# Side-chain swaps in an antibody Fv against a YwbE family protein

The target was a YwbE family protein: MAGQNRNEISPGQEVDIVLKQDQRSGKTTRGTVKDILTKSPNHPHGIKVRLQDGQVGRVKQIINE

The starting Fv had heavy (HC) and light (LC) chains, each numbered sequentially: VH: QVQLVQSGAEVKKPGSSVKVSCKASGGNFGYTQTTWVRQAPGQGLEWMGGIVPVSGYTNYAQKFQGRVTITADKSTSTAYMELSSLRSEDTAVYYCARRLPLSPPNREVEQVWGQGTTVTVSS VL: QSVLTQPPSASGTPGQRVTISCSGSSSIIGGGNVNWYQQLPGTAPKLLIYDNNERASGVPDRFSGSKSGTSASLAISGLQSEDEADYYCAARDVNTNTRVFGGGIKLTVL

Co-folded model of the target and the binder:
């Protein structure tokens, strides 16, 4: 599953995240990673990040081109 | 407007290395991923890898792991792709590309490609 | 090693609708977003569709994309002679964190 391993994610990458308020719907929000908040090397629900615009959520997709 | 200008064509011998440059004008070079794609004559597109300059994060196709090195120089807005231990199969056009992220009110993604760099590997 | 499979060629006549397919595994198409690229002879590729079904900047609305299960499709309605090109799907394999292109499909406009 995408976004579960911290080593896949770096500041500057474009991602889709699931905000806490969207966890039931699964709606995603797109942005550029500013900070990686999860300290462990992996997380079953996705690595938590902060986007450049300040929004926080768990990575669902990595958009890398 | 963003443009990508690549270095010129190269003729190389087997076993040598090549380093192709990709200079960006405009855009946010630091926070925009630069991707490298190649195309052998008469063949399809092949993803090689990419870099995010602000963090230095790189990701490589497994096929090229160990032979490819992608780097970036933020001060010159230039990305580089170096391929070592060249073989005749590495003869291809090498492209760089950058996907510009969406920014409000912009509703459309834009992707910019370099003009391509022909690398010929022959003895 | 991830594989995206496309038929090698397709054809249509002006004004018709053609559909170009791309199939892969659950880890590449099922789990990730599919992009579509157009490549005219002698030129760099051009992004047509990103995120499965979103048109890139400047792409006419007669191009559309869709994804279902482990298959993705590019549809071109109102086919024009200028649509004659090679078309590639691409996606990220979520298990290997790598990107893969399909083998490409040559579209001929008759």
């Amino acid at each position: 599953m995408a976004g579960q391993n911290r080593n896949e994610i770096s500041p500057g990458q474009e991602v889709d995240i699931v905000l806490k308020q969207d966890q039931r719907s699964g709606k995603t929000t797109r942005g550029t990673v500013k900070d990686i908040l999860t300290k462990s090397p992996n997380h079953p629900h996705g690595i938590k990040v902060r986007l450049q615009d300040g929004q926080v959520g768990r990575v669902k997709q990595i958009i890398n081109e | 407007q963003v443009q990508l200008v690549q270095s010129g064509a190269e003729v190389k011998k087997p076993g040598s290395s090549v380093k192709v440059s990709c200079k960006a004008s405009g855009g946010n070079f630091g926070y925009t991923q630069t991707t490298w794609v190649r195309q052998a004559p008469g063949q399809g597109l092949e993803w090689m890898g990419g870099i995010v300059p602000v963090s230095g994060y790189t990701n490589y196709a497994q096929k090229f792991q160990g032979r490819v090195t992608i780097t970036a120089d933020k001060s010159t807005s230039t990305a580089y792709m170096e391929l070592s231990s060249l073989r005749s199969e590495d003869t291809a056009v090498y492209y760089c590309a950058r996907r510009l992220p969406l920014s409000p009110p912009n509703r459309e993604v834009e992707q910019v490609w370099g003009q391509g760099t022909t690398v010929t590997v022959s003895s | 090693q991830s594989v995206l499979t496309q038929p090698p060629s397709a054809s249509g006549t002006p004004g018709q609708r053609v559909t170009i397919s791309c199939s892969g595994s659950s880890s590449i198409i099922g789990g990730g977003n599919v992009n579509w690229y157009q490549q005219l002879p002698g030129t760099a590729p051009k992004l047509l569709i990103y995120d499965n079904n979103e048109r890139a900047s400047g792409v006419p609305d007669r191009f559309s994309g869709s994804k279902s299960g482990t298959s993705a499709s590019l549809a071109i309605s109102g086919l024009q002679s200028e649509d004659e090109a090679d078309y590639y799907c691409a996606a990220r394999d979520v298990n290997t964190n790598t990107r893969v292109f399909g083998g490409g499909i040559k579209l001929t406009v008759l």

All structures and binding changes came from a computational model, and none was measured.

## LC R92N

The swap R92N, in LC CDR3, was predicted to give much tighter binding than the starting design. Both arginine and asparagine hydrogen-bonded to the backbone of target Ile62, but the packing shifted from Ile62 to target Asn64. HC Arg99 also came to rest against target Ile63. The shorter side chain may have let the target's C-terminal segment settle more closely. This candidate became the template, the design on which further swaps were made.

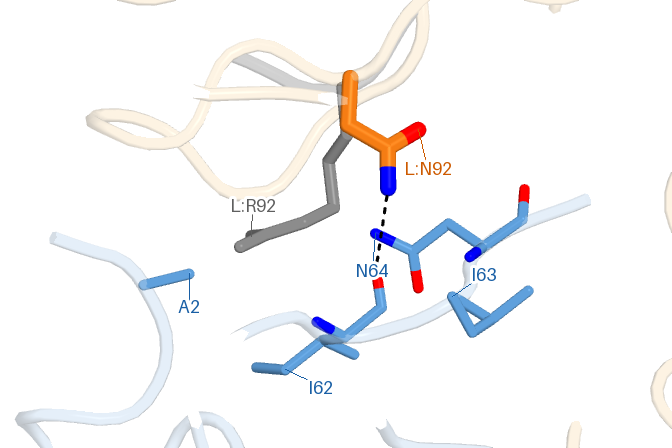
LC R92N beside target Ala2, Ile62, Ile63 and Asn64, with the old side chain gray, the new one orange and the target's residues blue. In every panel, a dashed line is a polar contact in that particular model; a bond that most other predictions lack is treated as absent in the text.

## LC N97Y

With N97Y in the same loop, predicted affinity was far lower than the template's. LC Asn97 had hydrogen-bonded to target Asn64 through both side chain and backbone. Tyrosine kept the backbone bond, lay against target Ala2 and Glu8, and bonded to the latter, while LC Gly31 lost its bond to target Gln61. The new contacts apparently could not replace a small amide paired with Asn64.

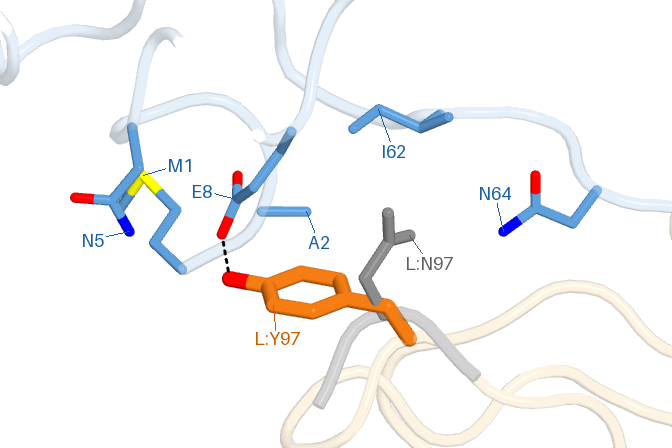
LC N97Y among target residues including Ala2, Glu8 and Asn64.

## LC G32S

Introducing G32S into LC CDR1 was expected to enhance affinity. Serine, like glycine, only grazed target Gln61, but packing appeared elsewhere: HC Thr35 against target Glu65, LC Asn97 against target Glu8, and LC Arg99 against target Asn64. The benefit was probably indirect, perhaps because serine restricted a flexible loop. The swap was added to the template.

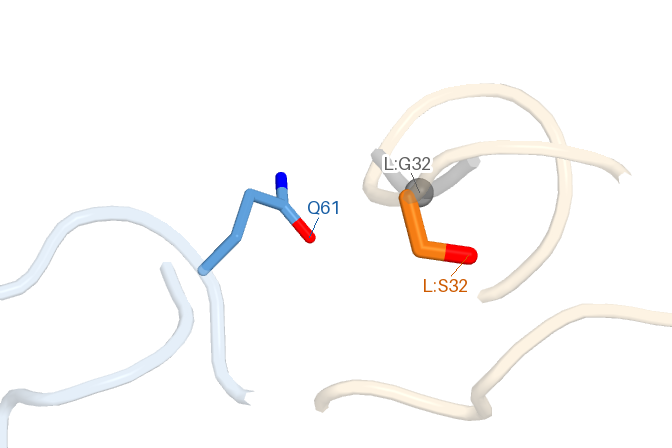
LC G32S next to target Gln61.

## LC N97F

The candidate carrying LC N97F was predicted to bind more weakly than the new template. Phenylalanine still leaned on target Glu8 but gave up the hydrogen bonding to target Asn64, and LC Arg99 lost its salt bridge with target Glu65. Together with the tyrosine result, this suggested that the amide's bond to Asn64 was worth more than added aromatic surface.

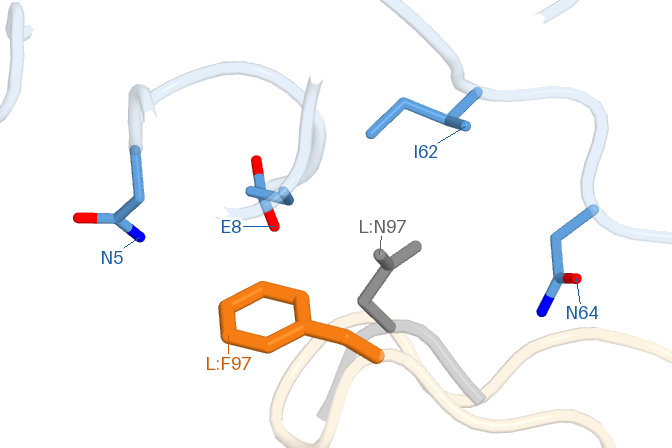
LC N97F with target Asn5, Glu8, Ile62 and Asn64.

## HC R99Y

In HC CDR3, R99Y lowered predicted affinity. The arginine had formed salt bridges with target Glu14 and Glu65, despite lying near the positive charge of target Arg30. Tyrosine preserved the packing against both glutamates and target Ile63, and hydrogen-bonded to Arg30. With the packing intact, the missing charge was the likeliest cause.

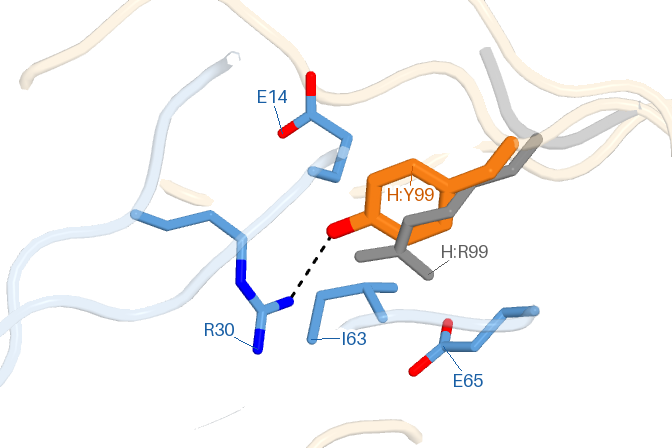
HC R99Y amid target Glu14, Arg30, Ile63 and Glu65.

## HC Y31V

Predicted affinity was essentially unchanged by Y31V in HC CDR1. Tyrosine had rested on target Gly12 and Gln52, whereas valine made no lasting contact. Elsewhere, HC Ser55 gained a hydrogen bond to target Ser10 and LC Asn97 lost its backbone bond to target Asn64. The ring seemed dispensable, but the swap was not adopted.

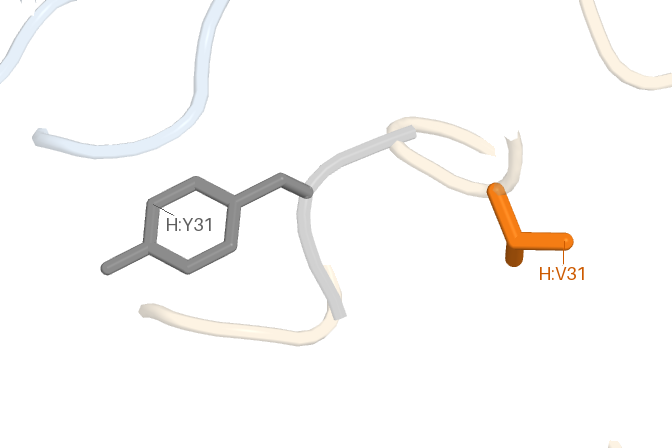
HC Y31V, with the old binder laid onto the new pose and no target residue near enough to draw.

## HC Q33T

The Q33T candidate, also altered in HC CDR1, was predicted to bind about as tightly as the template. Glutamine had hydrogen-bonded to the backbone of target Ile63, and the shorter threonine found no consistent partner. New bonds from HC Thr35 to the backbone of target Glu65, and from HC Ser55 to target Ser10, may have compensated. The template kept glutamine.

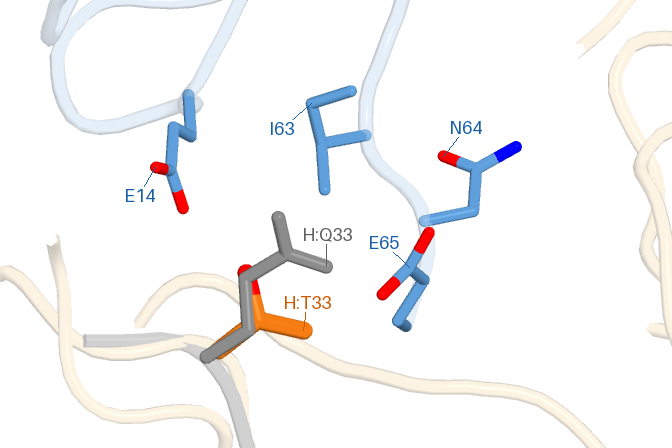
HC Q33T near target Glu14, Ile63, Asn64 and Glu65.

## HC Y57E

Y57E, in HC CDR2, was expected to reduce affinity sharply. The tyrosine had lain across target Glu8, Ser10 and Gln13 and hydrogen-bonded to the Glu8 backbone. The new complex could not be modelled reliably, so its contacts were unknown. Plausibly, glutamate both removed a broad packing surface and brought a repelling charge toward Glu8.

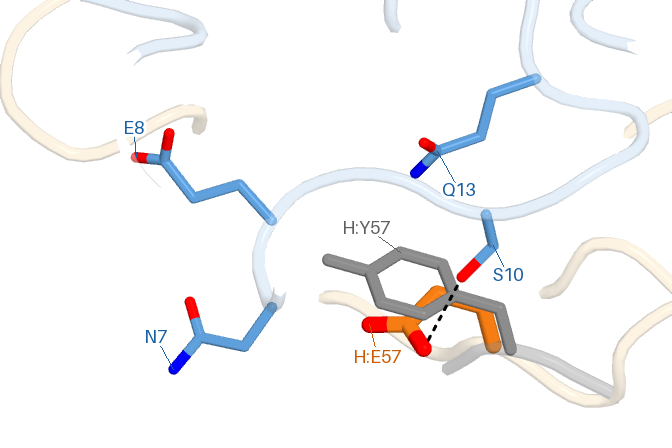
HC Y57E with target Asn7, Glu8, Ser10 and Gln13.

## HC Q111K

Much weaker binding was predicted for Q111K in HC CDR3. Neither glutamine nor lysine did more than brush target Glu65, so local contacts did not explain the drop. Farther away, HC Gln33 lost its bond to the backbone of target Ile63, and HC Tyr57 lost its hold on target Glu8, hinting at a wider disturbance.

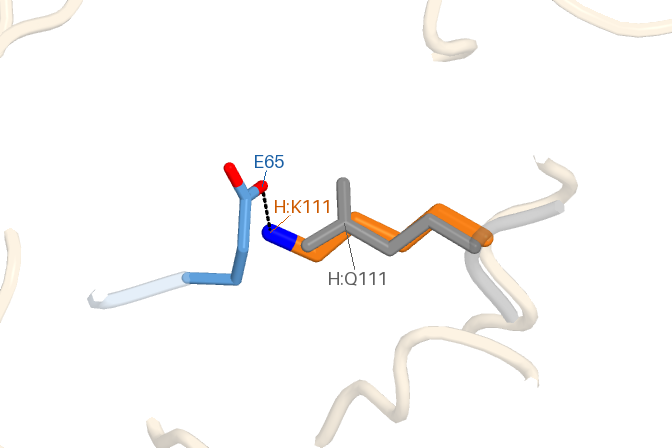
HC Q111K beside target Glu65.

## HC Y31D

With Y31D in HC CDR1, predicted affinity was higher. Aspartate only skimmed target Gly12 and Gln52, where tyrosine had packed. HC Ser55 gained a hydrogen bond to target Ser10 and HC Tyr57 one to the backbone of target Asn7, although some contacts elsewhere lapsed. Because valine had brought no gain, losing the ring was unlikely to be the whole reason; a small, charged residue may have suited this edge of the interface. The swap joined LC R92N and LC G32S in the template.

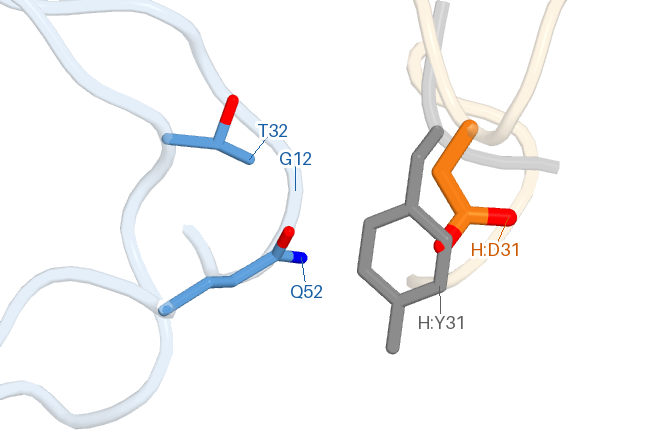
HC Y31D with target Gly12, Thr32 and Gln52.

## LC G31L

G31L, in LC CDR1, left predicted affinity about level with that of the updated template. Both residues hydrogen-bonded to target Gln61 through their own backbone, which probably explained the tolerance for a larger side chain. LC Val94 picked up a contact with target Met1 without evident benefit, and glycine was retained.

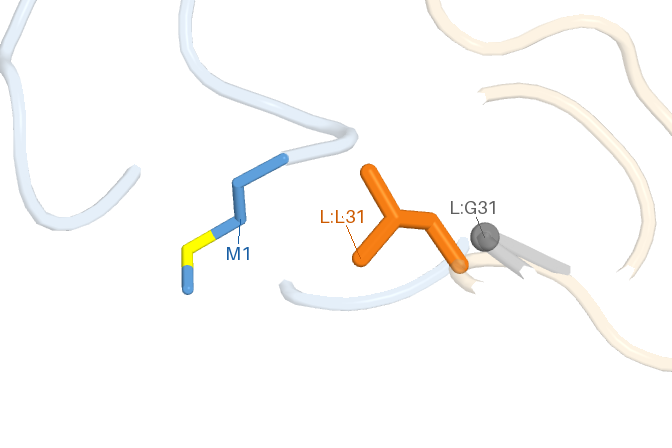
LC G31L near target Met1.

## HC R99W

The candidate with R99W in HC CDR3 was predicted to bind far more weakly. No dependable structure emerged for it. Tryptophan could not have reproduced arginine's salt bridges to target Glu14 and Glu65, and its bulkier ring system may have fitted less readily than tyrosine's had.

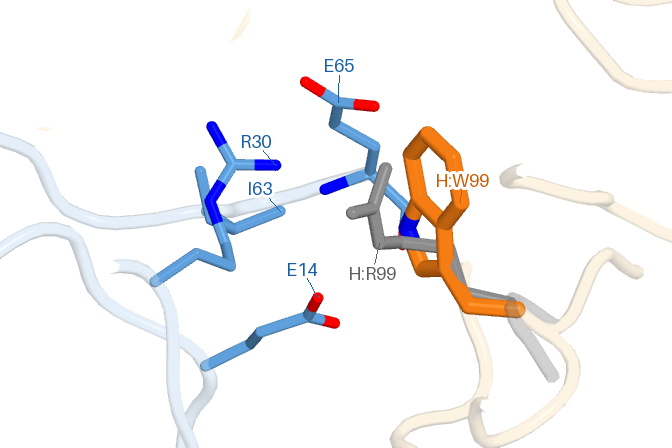
HC R99W laid onto the earlier design's pose, with target Glu14, Arg30, Ile63 and Glu65.

## HC Y57R

Predicted affinity fell steeply with Y57R in HC CDR2. Arginine kept tyrosine's bond to the backbone of target Asn7 and its packing against target Glu8 and Ser10. It even reached target Gln13 and bonded to Ser10, although HC Ser55 lost its own Ser10 bond and LC Asn97 left Glu8. These exchanges hardly accounted for so large a loss. Given the glutamate result, the site seemed to prefer a neutral, rigid ring to a flexible chain of either charge.

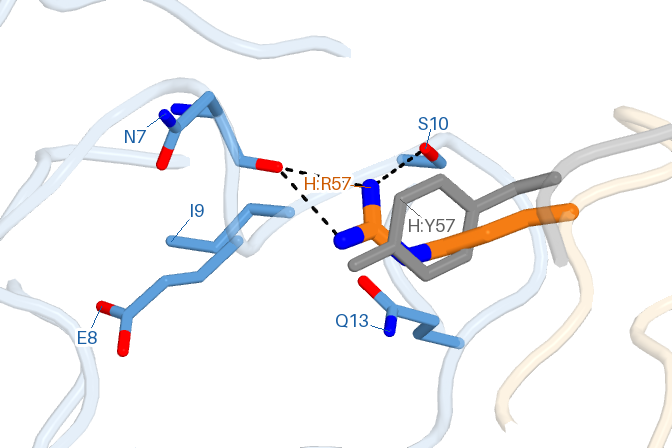
HC Y57R alongside target Asn7, Glu8, Ile9, Ser10 and Gln13.

## LC R99Q

In LC CDR3, R99Q was expected to reduce affinity. This arginine had touched target Asn64 and formed a salt bridge with target Glu65, while glutamine merely rested against Glu65. Hydrogen bonds were both gained and lost elsewhere, but the rearrangement apparently did not make up for the lost charge pair.

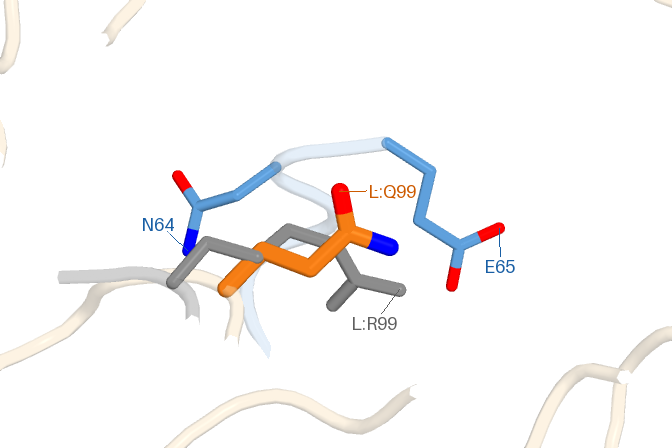
LC R99Q beside target Asn64 and Glu65.

## LC D51F

D51F, in LC CDR2, gave a far lower predicted affinity. The aspartate had formed a salt bridge with target Arg30, while sitting close to the like-charged target Glu65. The candidate's placement on the target was too uncertain to interpret, but a hydrophobic ring would have forfeited the bridge and was probably ill suited to such charged surroundings.

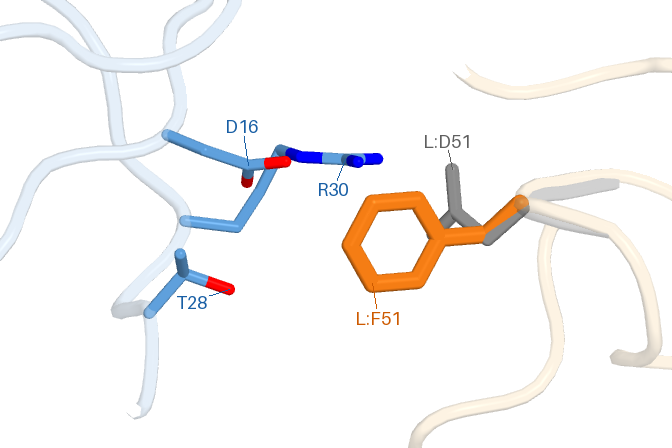
LC D51F laid onto the earlier design's pose, with target Asp16, Thr28 and Arg30.

## HC R99Q

The HC CDR3 swap R99Q was expected to reduce affinity greatly. Glutamine scarcely reached target Glu14 and Glu65, arginine's salt-bridge partners. In addition, LC Arg99 lost its bridge to Glu65 and HC Leu102 came away from target Arg30. Every uncharged replacement at HC position 99 had thus lowered predicted affinity, tyrosine perhaps least because it preserved the packing.

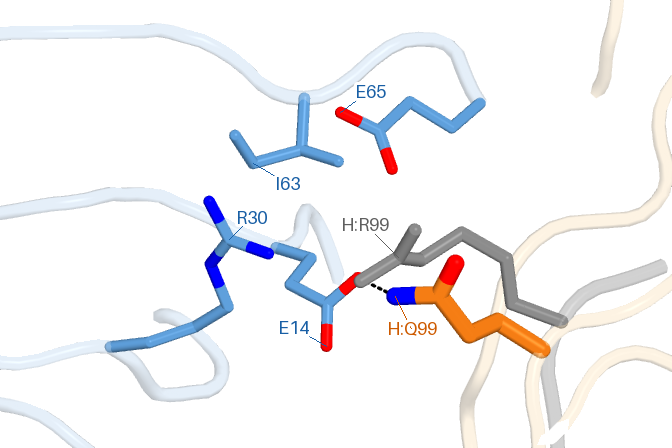
HC R99Q among target Glu14, Arg30, Ile63 and Glu65.

## LC D51R

Reversing the charge in LC CDR2 with D51R was predicted to make binding much weaker. The bridge to target Arg30 disappeared and the Fv adopted a different pose, in which the new arginine paired with target Glu65 and bonded to the backbone of target Asn7 and Glu8. Repulsion from Arg30 may have driven the shift. As with phenylalanine, the result implied that Arg30 needed an acidic partner.

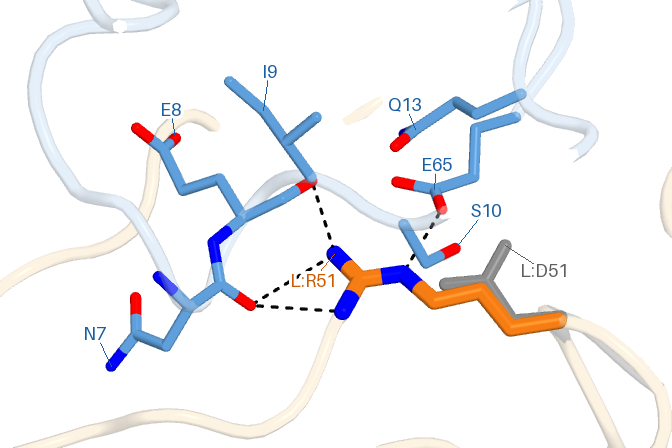
LC D51R, with the old binder laid onto the new pose, near target residues including Asn7, Glu8 and Glu65.

## HC S55L

For S55L in HC CDR2, predicted affinity was far below the template's. Serine had hydrogen-bonded to target Ser10 and the backbone of target Pro11. The leucine candidate yielded no trustworthy pose, but its side chain lacked the hydroxyl for those bonds and may have crowded the target loop.

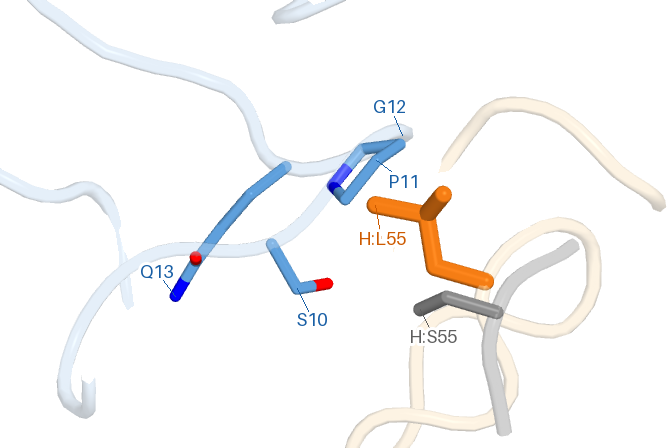
HC S55L laid onto the earlier design's pose, with target Ser10, Pro11, Gly12 and Gln13.

## LC R92N, LC G32S and HC Y31D together

The best design overall combined these three swaps and was predicted to bind far more tightly than the starting Fv, through a confidently modelled interface.

Its sequence was: VH: QVQLVQSGAEVKKPGSSVKVSCKASGGNFGDTQTTWVRQAPGQGLEWMGGIVPVSGYTNYAQKFQGRVTITADKSTSTAYMELSSLRSEDTAVYYCARRLPLSPPNREVEQVWGQGTTVTVSS VL: QSVLTQPPSASGTPGQRVTISCSGSSSIIGGSNVNWYQQLPGTAPKLLIYDNNERASGVPDRFSGSKSGTSASLAISGLQSEDEADYYCAANDVNTNTRVFGGGIKLTVL

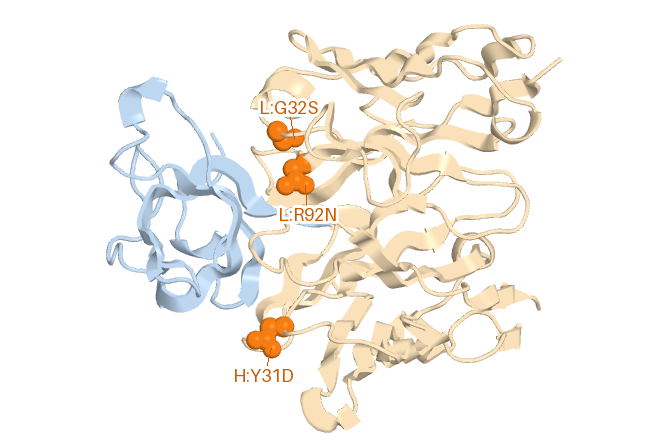
The whole final complex, with the target pale blue, the binder pale orange and the side chains that differ from the start as orange spheres.

The predictions favored a binder that matched the charged patch formed by target Glu14, Arg30 and Glu65. That meant arginine at HC 99 for both glutamates, arginine at LC 99 for Glu65, and aspartate at LC 51 for Arg30. Along target Ile62 and Asn64, they favored compact amides, with asparagine at LC 92 and LC 97. Against the target stretch from Asn7 to Pro11, they preferred a small hydroxyl at HC 55 and a tyrosine ring at HC 57.

At the margins, serine at LC 32 and aspartate at HC 31 raised predicted affinity with little direct contact, while HC 33 and LC 31 tolerated the swaps tried. The changes to avoid, by these predictions, were removing or reversing the salt-bridging charges, placing aromatic rings at LC 97 or leucine at HC 55, and introducing a charge at HC 57 or lysine at HC 111.